Side-chain swaps in a minibinder against a putative 3-methyladenine DNA glycosylase

The binder covered a surface of loops, strands and a short stretch of helix on a putative 3-methyladenine DNA glycosylase from Gammaproteobacteria, a patch that mixed hydrophobic and basic side chains. All structures and binding changes described here were computational predictions, not experimental observations.

Target sequence: MRNLKSKLQYEFFLRPSEVVAPDLLNTTLIIGDNRCEIIEVEAYGGSNDPASHAFNGPTPRSQIMFDTVGTIYIYQIYGMHFCFNVVAHQENQPGAVFIRAVQCRQNGYINGPGKFCKAWSIDKSMNGISLVQSNSHYFIQNHTINEYITTSRIGIKKGKDLLWRFKRKD

Starting binder sequence: MSTKELMEKALEILEFIAKNKLSKEHLMNAQDLIKVVEEAKEAKDPELKRYLRDMAELSIEHLEKVIKKFKEKNQ

The second helix of the 75-residue binder lay along target Y78, G79 and M80. Its third helix ran from target I154 and R165, past P113 and K115, to H81, K118 and M80. Each design was made from, and compared with, the best sequence up to that point, called the parent sequence.

Design 1. The R50K variant, set against the parent sequence, was predicted to be an equivalent binder. In the third helix, lysine kept arginine's hydrogen bond to the backbone of target N111, and also kept a positive charge near target K115. The salt bridge from binder E61 to target K118 disappeared without evident cost. The swap was not kept.

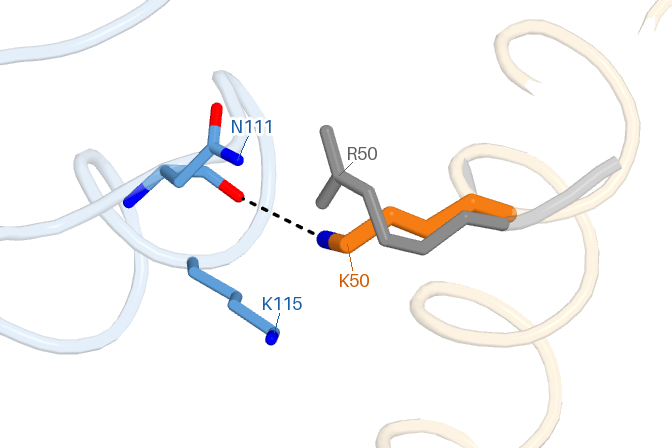
R50K beside target N111 and K115, with the old side chain in gray, the new one in orange and target residues in blue. Here and below, any dashes link polar atoms that lie close in one sampled model; only those that persist from model to model count as bonds in the text.

Design 2. The binder was changed by D32T, S59L and L63I, and predicted binding was impaired. T32 stayed against target Y78 but lost the hydrogen bond to the G79 backbone. L59 traded serine's hydrogen bond to target H81 for nonpolar contact, and I63 no longer held target M80. Binder E39 also let go of target Y78. The loss could not be assigned to any one swap, and all were dropped.

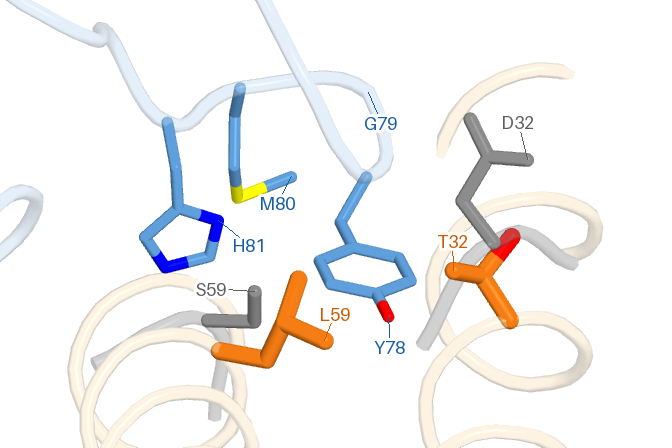
S59L and D32T with target Y78, G79, M80 and H81.

Design 3. For N29F, the computed call was that binding stayed flat. Asparagine in the second helix had rested on target M80, and phenylalanine reached G79 as well. An aromatic ring generally suits methionine, but the broader contact brought no advantage, so N29 remained.

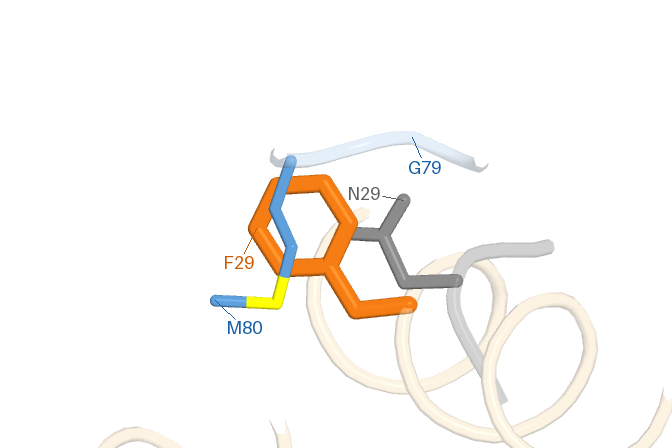
N29F next to target G79 and M80.

Design 4. The H62V variant was modelled as binding about as well as the parent sequence. Valine, late in the third helix, leaned on target M80 as histidine had, which suggested that this contact needed neither a ring nor a polar group. The swap was set aside.

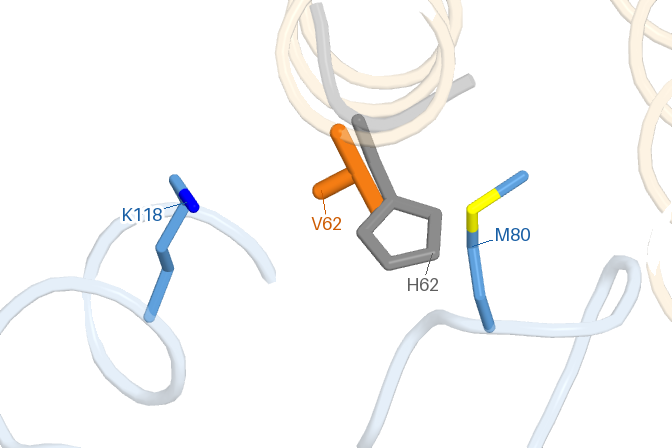
H62V with target M80 and K118.

Design 5. The same position was changed by H62F, with no net effect on predicted binding. Phenylalanine also met target M80 and found no new partner. Small and large nonpolar side chains thus both appeared to be tolerated there, and the parent sequence stood.

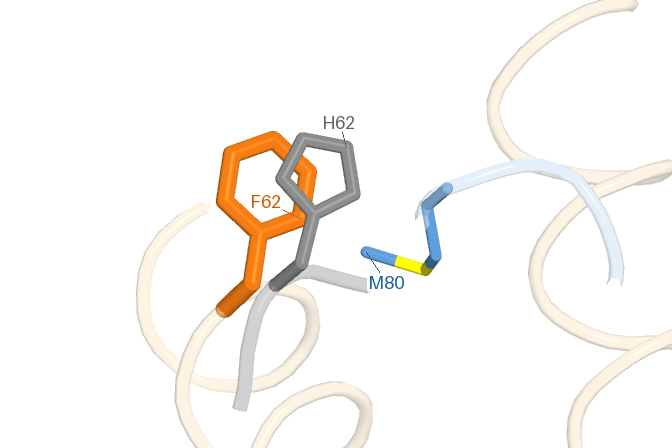
H62F beside target M80.

Design 6. With S59Y, predicted binding went down. Serine in the third helix had touched target M80 and hydrogen-bonded to H81. Tyrosine spread across target Y78, M80 and H81 and bonded to the G79 backbone instead. Meanwhile binder N29 lost target M80, and binder E39 no longer packed against Y78. The bulky ring probably crowded a site suited to a small residue, and S59 was retained.

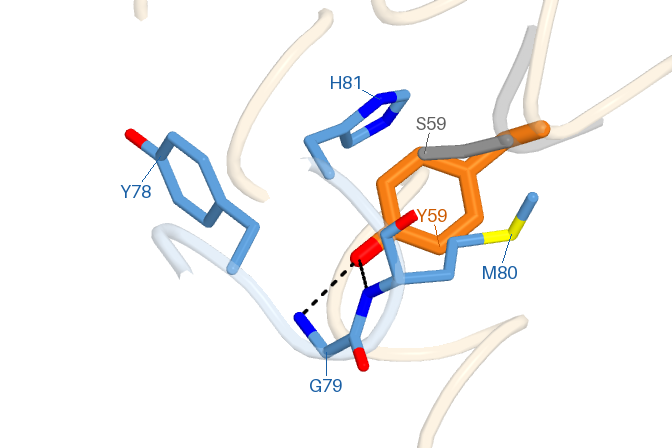
S59Y among target Y78, G79, M80 and H81.

Design 7. The E47V variant was predicted to be a weaker binder than the parent sequence. Glutamate, near the start of the third helix, had formed a salt bridge with target R165. Valine gave that up and rested on target I154. The hydrophobic contact apparently did not repay the lost charge pair, and E47 stayed.

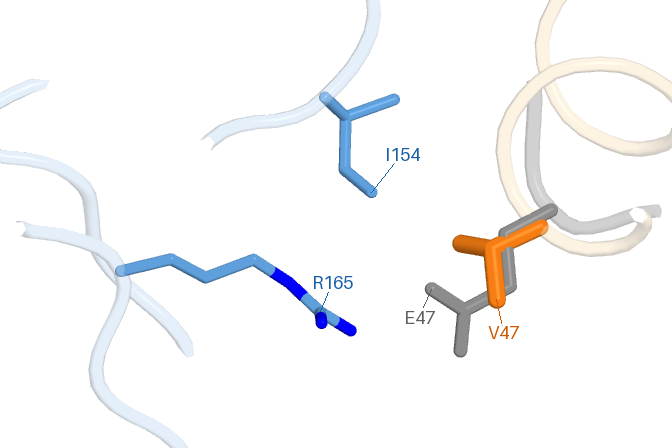
E47V with target I154 and R165.

Design 8. The binder was changed by E61R, and the modelled result was impaired binding. Glutamate in the third helix had paired with target K118, whereas arginine found no stable partner, and binder L58 lost K118 too. Since design 1 had shed the same salt bridge harmlessly, placing a positive charge near the lysine was the likelier problem. The swap was discarded.

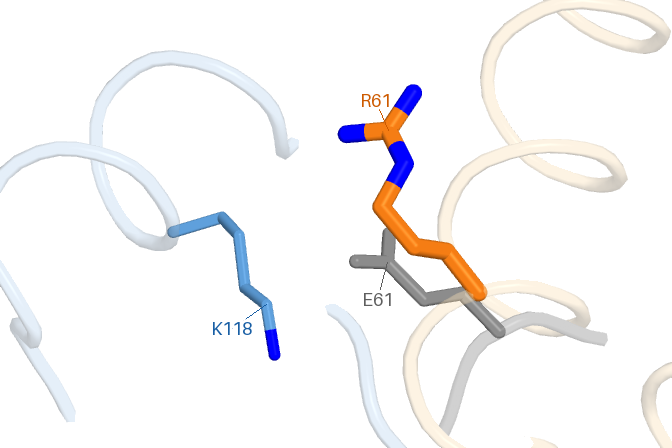
E61R near target K118.

Design 9. For D32E, R50E and M55D together, computed binding was sharply down. E32 lost the hydrogen bond to the target G79 backbone, and E50 lost the one to N111, which it now only grazed. M55 had nestled against target Y78 and H81; aspartate still touched Y78 and hydrogen-bonded to H81, but put a charge where a nonpolar chain had been. That may have been costly, although the swaps were not separated. None was kept.

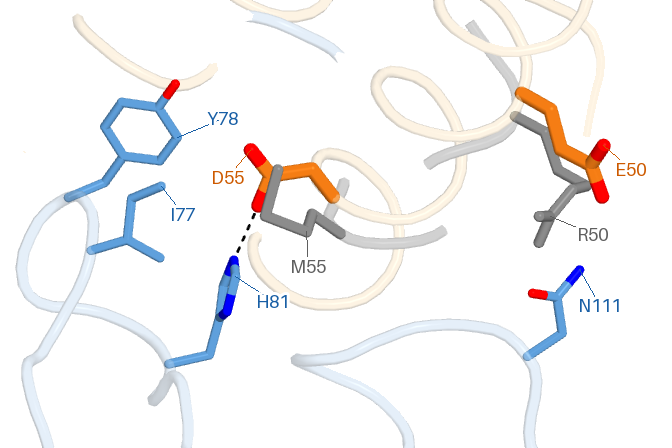
M55D and R50E with target I77, Y78, H81 and N111.

Design 10. The N29M variant was expected to bind on a par with the parent sequence. Methionine lay against target M80 just as asparagine had. As with phenylalanine, greater hydrophobicity at this position seemed to add nothing, and N29 was left in place.

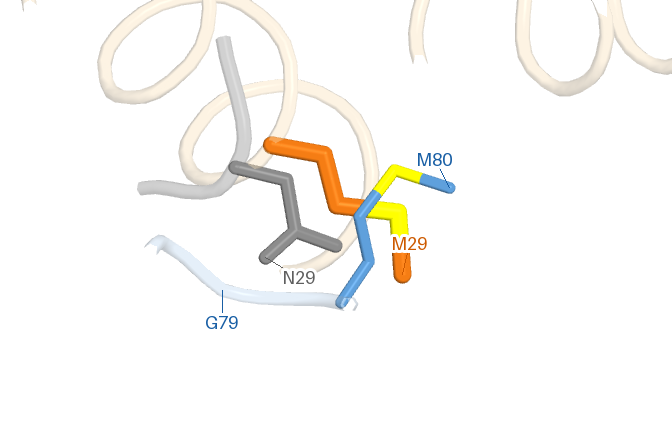
N29M beside target G79 and M80.

Design 11. The binder was changed by V36I, D54Q and M55Q, and predicted binding was severely impaired. The variant could not be placed reliably on the target, so its contacts were unknown. In the parent sequence, V36 had touched target Y78, D54 had formed a salt bridge with K115, and M55 had met Y78 and H81. Removing the charge and making position 55 polar were both plausible causes. All three swaps were dropped.

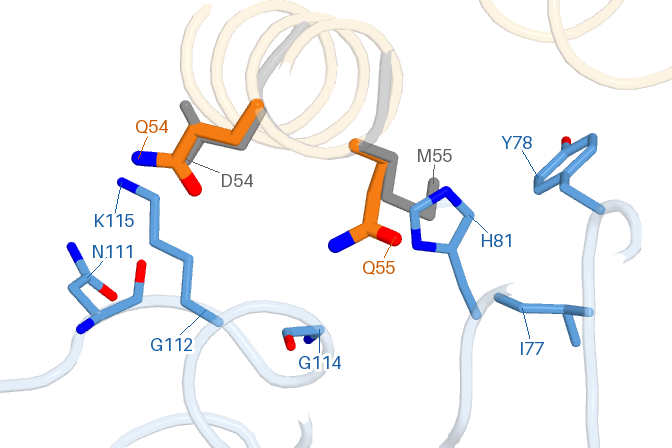
M55Q and D54Q, laid onto the parent sequence's pose, with target residues including Y78, H81 and K115.

Design 12. The call for D32T, Y51M and D54A was that modelled binding fell steeply. T32 again lacked the bond to the target G79 backbone, while M51 preserved tyrosine's contact with target P113. Alanine at 54 hardly reached target K115 and could form no salt bridge. Together with design 11, this suggested that D54 mattered, though neither design isolated it. The parent sequence was unchanged.

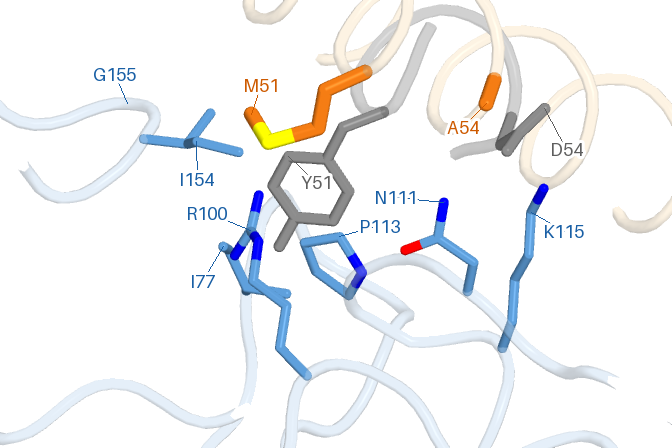
Y51M and D54A with target residues including R100, P113 and K115.

Design 13. The D32M variant was computed to be an equivalent binder to the parent sequence. Methionine in the second helix stayed on target Y78 without the hydrogen bond to G79, and binder E39 released Y78. Those same losses in designs 2, 9 and 12 were therefore unlikely to explain their outcomes alone. The swap was not adopted at this step.

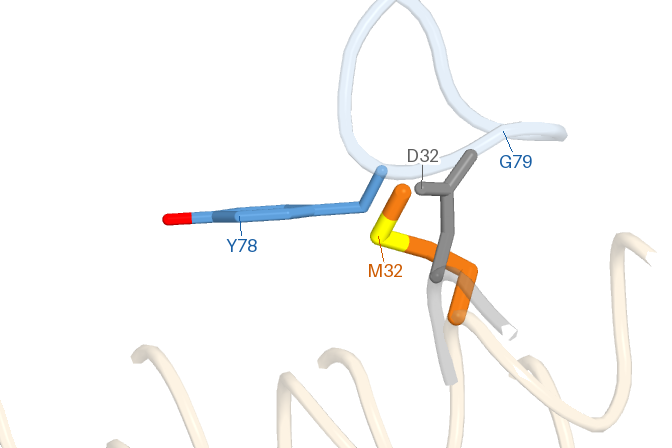
D32M beside target Y78 and G79.

Design 14. The binder was changed by D32M, M55I and H62M, and predicted binding was enhanced. M32 lay on target Y78 as in design 13. I55 kept methionine's packing against target Y78 and H81, though not the backbone hydrogen bond to H81, and M62 extended from target M80 to K118. Binder E39 and E61 lost their bonds to target Y78 and K118, respectively. Because D32M alone had been neutral, the gain probably came from the more rigid isoleucine, the reach of M62, or the combination. This design became the parent sequence.

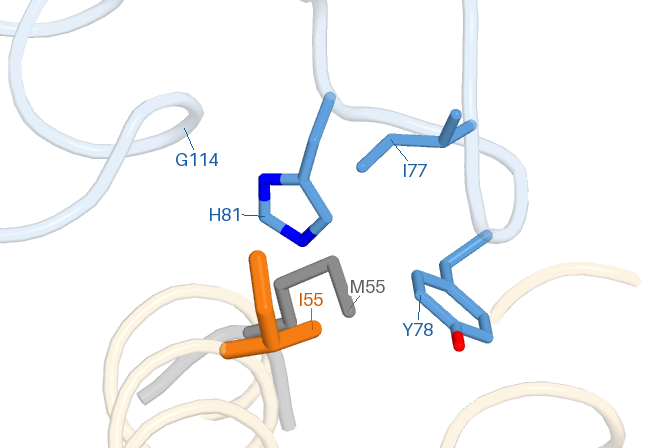
M55I with target I77, Y78, H81 and G114.

Design 15. For N29H, I55S and M62H, computed binding was down. H29 moved from target M80 to G79, bonding to its backbone. S55 hydrogen-bonded to target H81 but gave up isoleucine's packing on Y78 and H81, and H62 held neither M80 nor K118. The binder shifted, with its V36 sliding from target Y78 to M80. Lost nonpolar contact was a reasonable explanation, though no single swap could be blamed. None was carried forward.

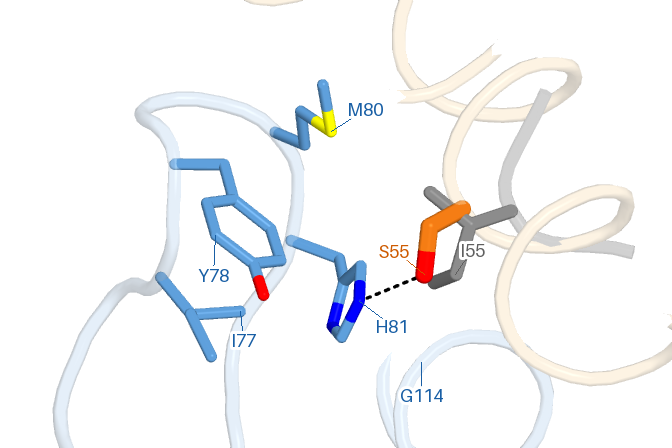
I55S with target I77, Y78, M80, H81 and G114.

Design 16. The Y51N variant was predicted to be a stronger binder than the parent sequence. Tyrosine in the third helix had lain against target Y78 and P113. Asparagine kept P113 and made a new hydrogen bond to target R100, while binder E39 regained its bond to Y78. A short polar side chain seemed to suit the arginine better than a large ring. The swap entered the parent sequence.

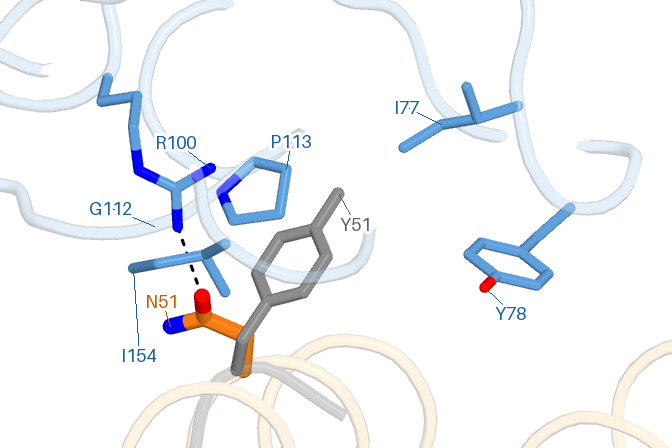
Y51N with target residues including Y78, R100 and P113.

Design 17. The binder was changed by S59Q, and a large impairment of binding was predicted. Glutamine kept the hydrogen bond to target H81 and added contact with M80, while binder M62 lost target K118. The contacts did not account for so large a drop. Leucine and tyrosine had also appeared in weaker-ranked designs, so limited room was the simplest inference. S59 stayed.

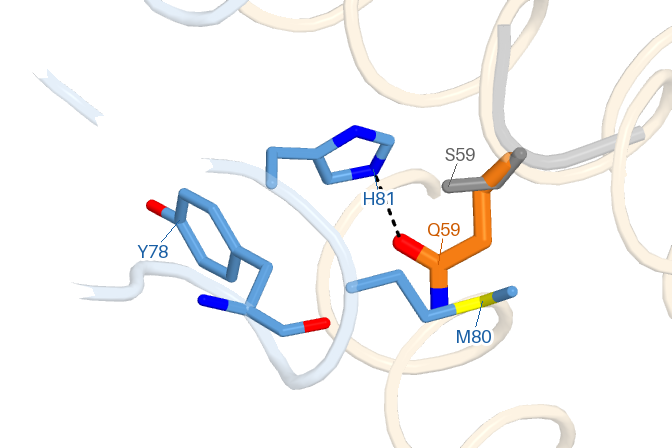
S59Q with target Y78, M80 and H81.

Design 18. With N51D, predicted binding went up. Aspartate, almost the same shape as asparagine, still rested on target P113 and turned the hydrogen bond with target R100 into a salt bridge. The matching charge most likely supplied the gain, and the swap was kept.

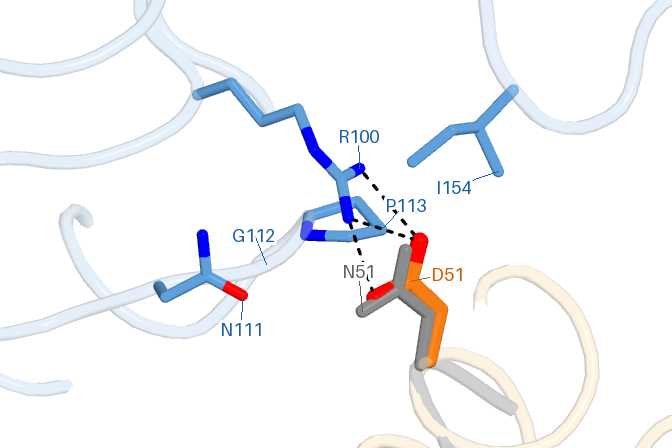
N51D with target residues including R100, N111 and P113.

Design 18 was the best overall, differing from the start by D32M, Y51D, M55I and H62M. It was predicted to bind far better than the starting binder, with a confidently modelled interface.

Final binder sequence: MSTKELMEKALEILEFIAKNKLSKEHLMNAQMLIKVVEEAKEAKDPELKRDLRDIAELSIEMLEKVIKKFKEKNQ

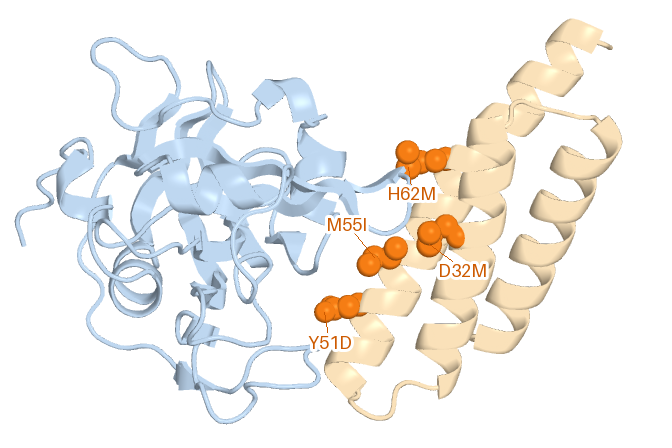
The final complex, with the target in pale blue, the binder in pale orange and side chains that differ from the start as orange spheres.

The predictions favored acidic side chains facing the target's basic residues: aspartate at binder position 51 for R100, glutamate at 47 for R165 and, on less direct evidence, aspartate at 54 for K115. They also favored nonpolar cover over target Y78, M80 and H81, with I55 at the center, M32, V36, L52, L58, M62 and L63 around it, and L48 farther off on target I154. Binder position 59 did best as a small serine bonded to target H81, whereas 29, 32 and 62 tolerated varied side chains. The predictions argued against enlarging position 59, putting a positive charge at 61 or removing the acid at 47. Less certainly, since those swaps only came in groups, they also disfavored a neutral residue at 54 and a polar or charged one at 55.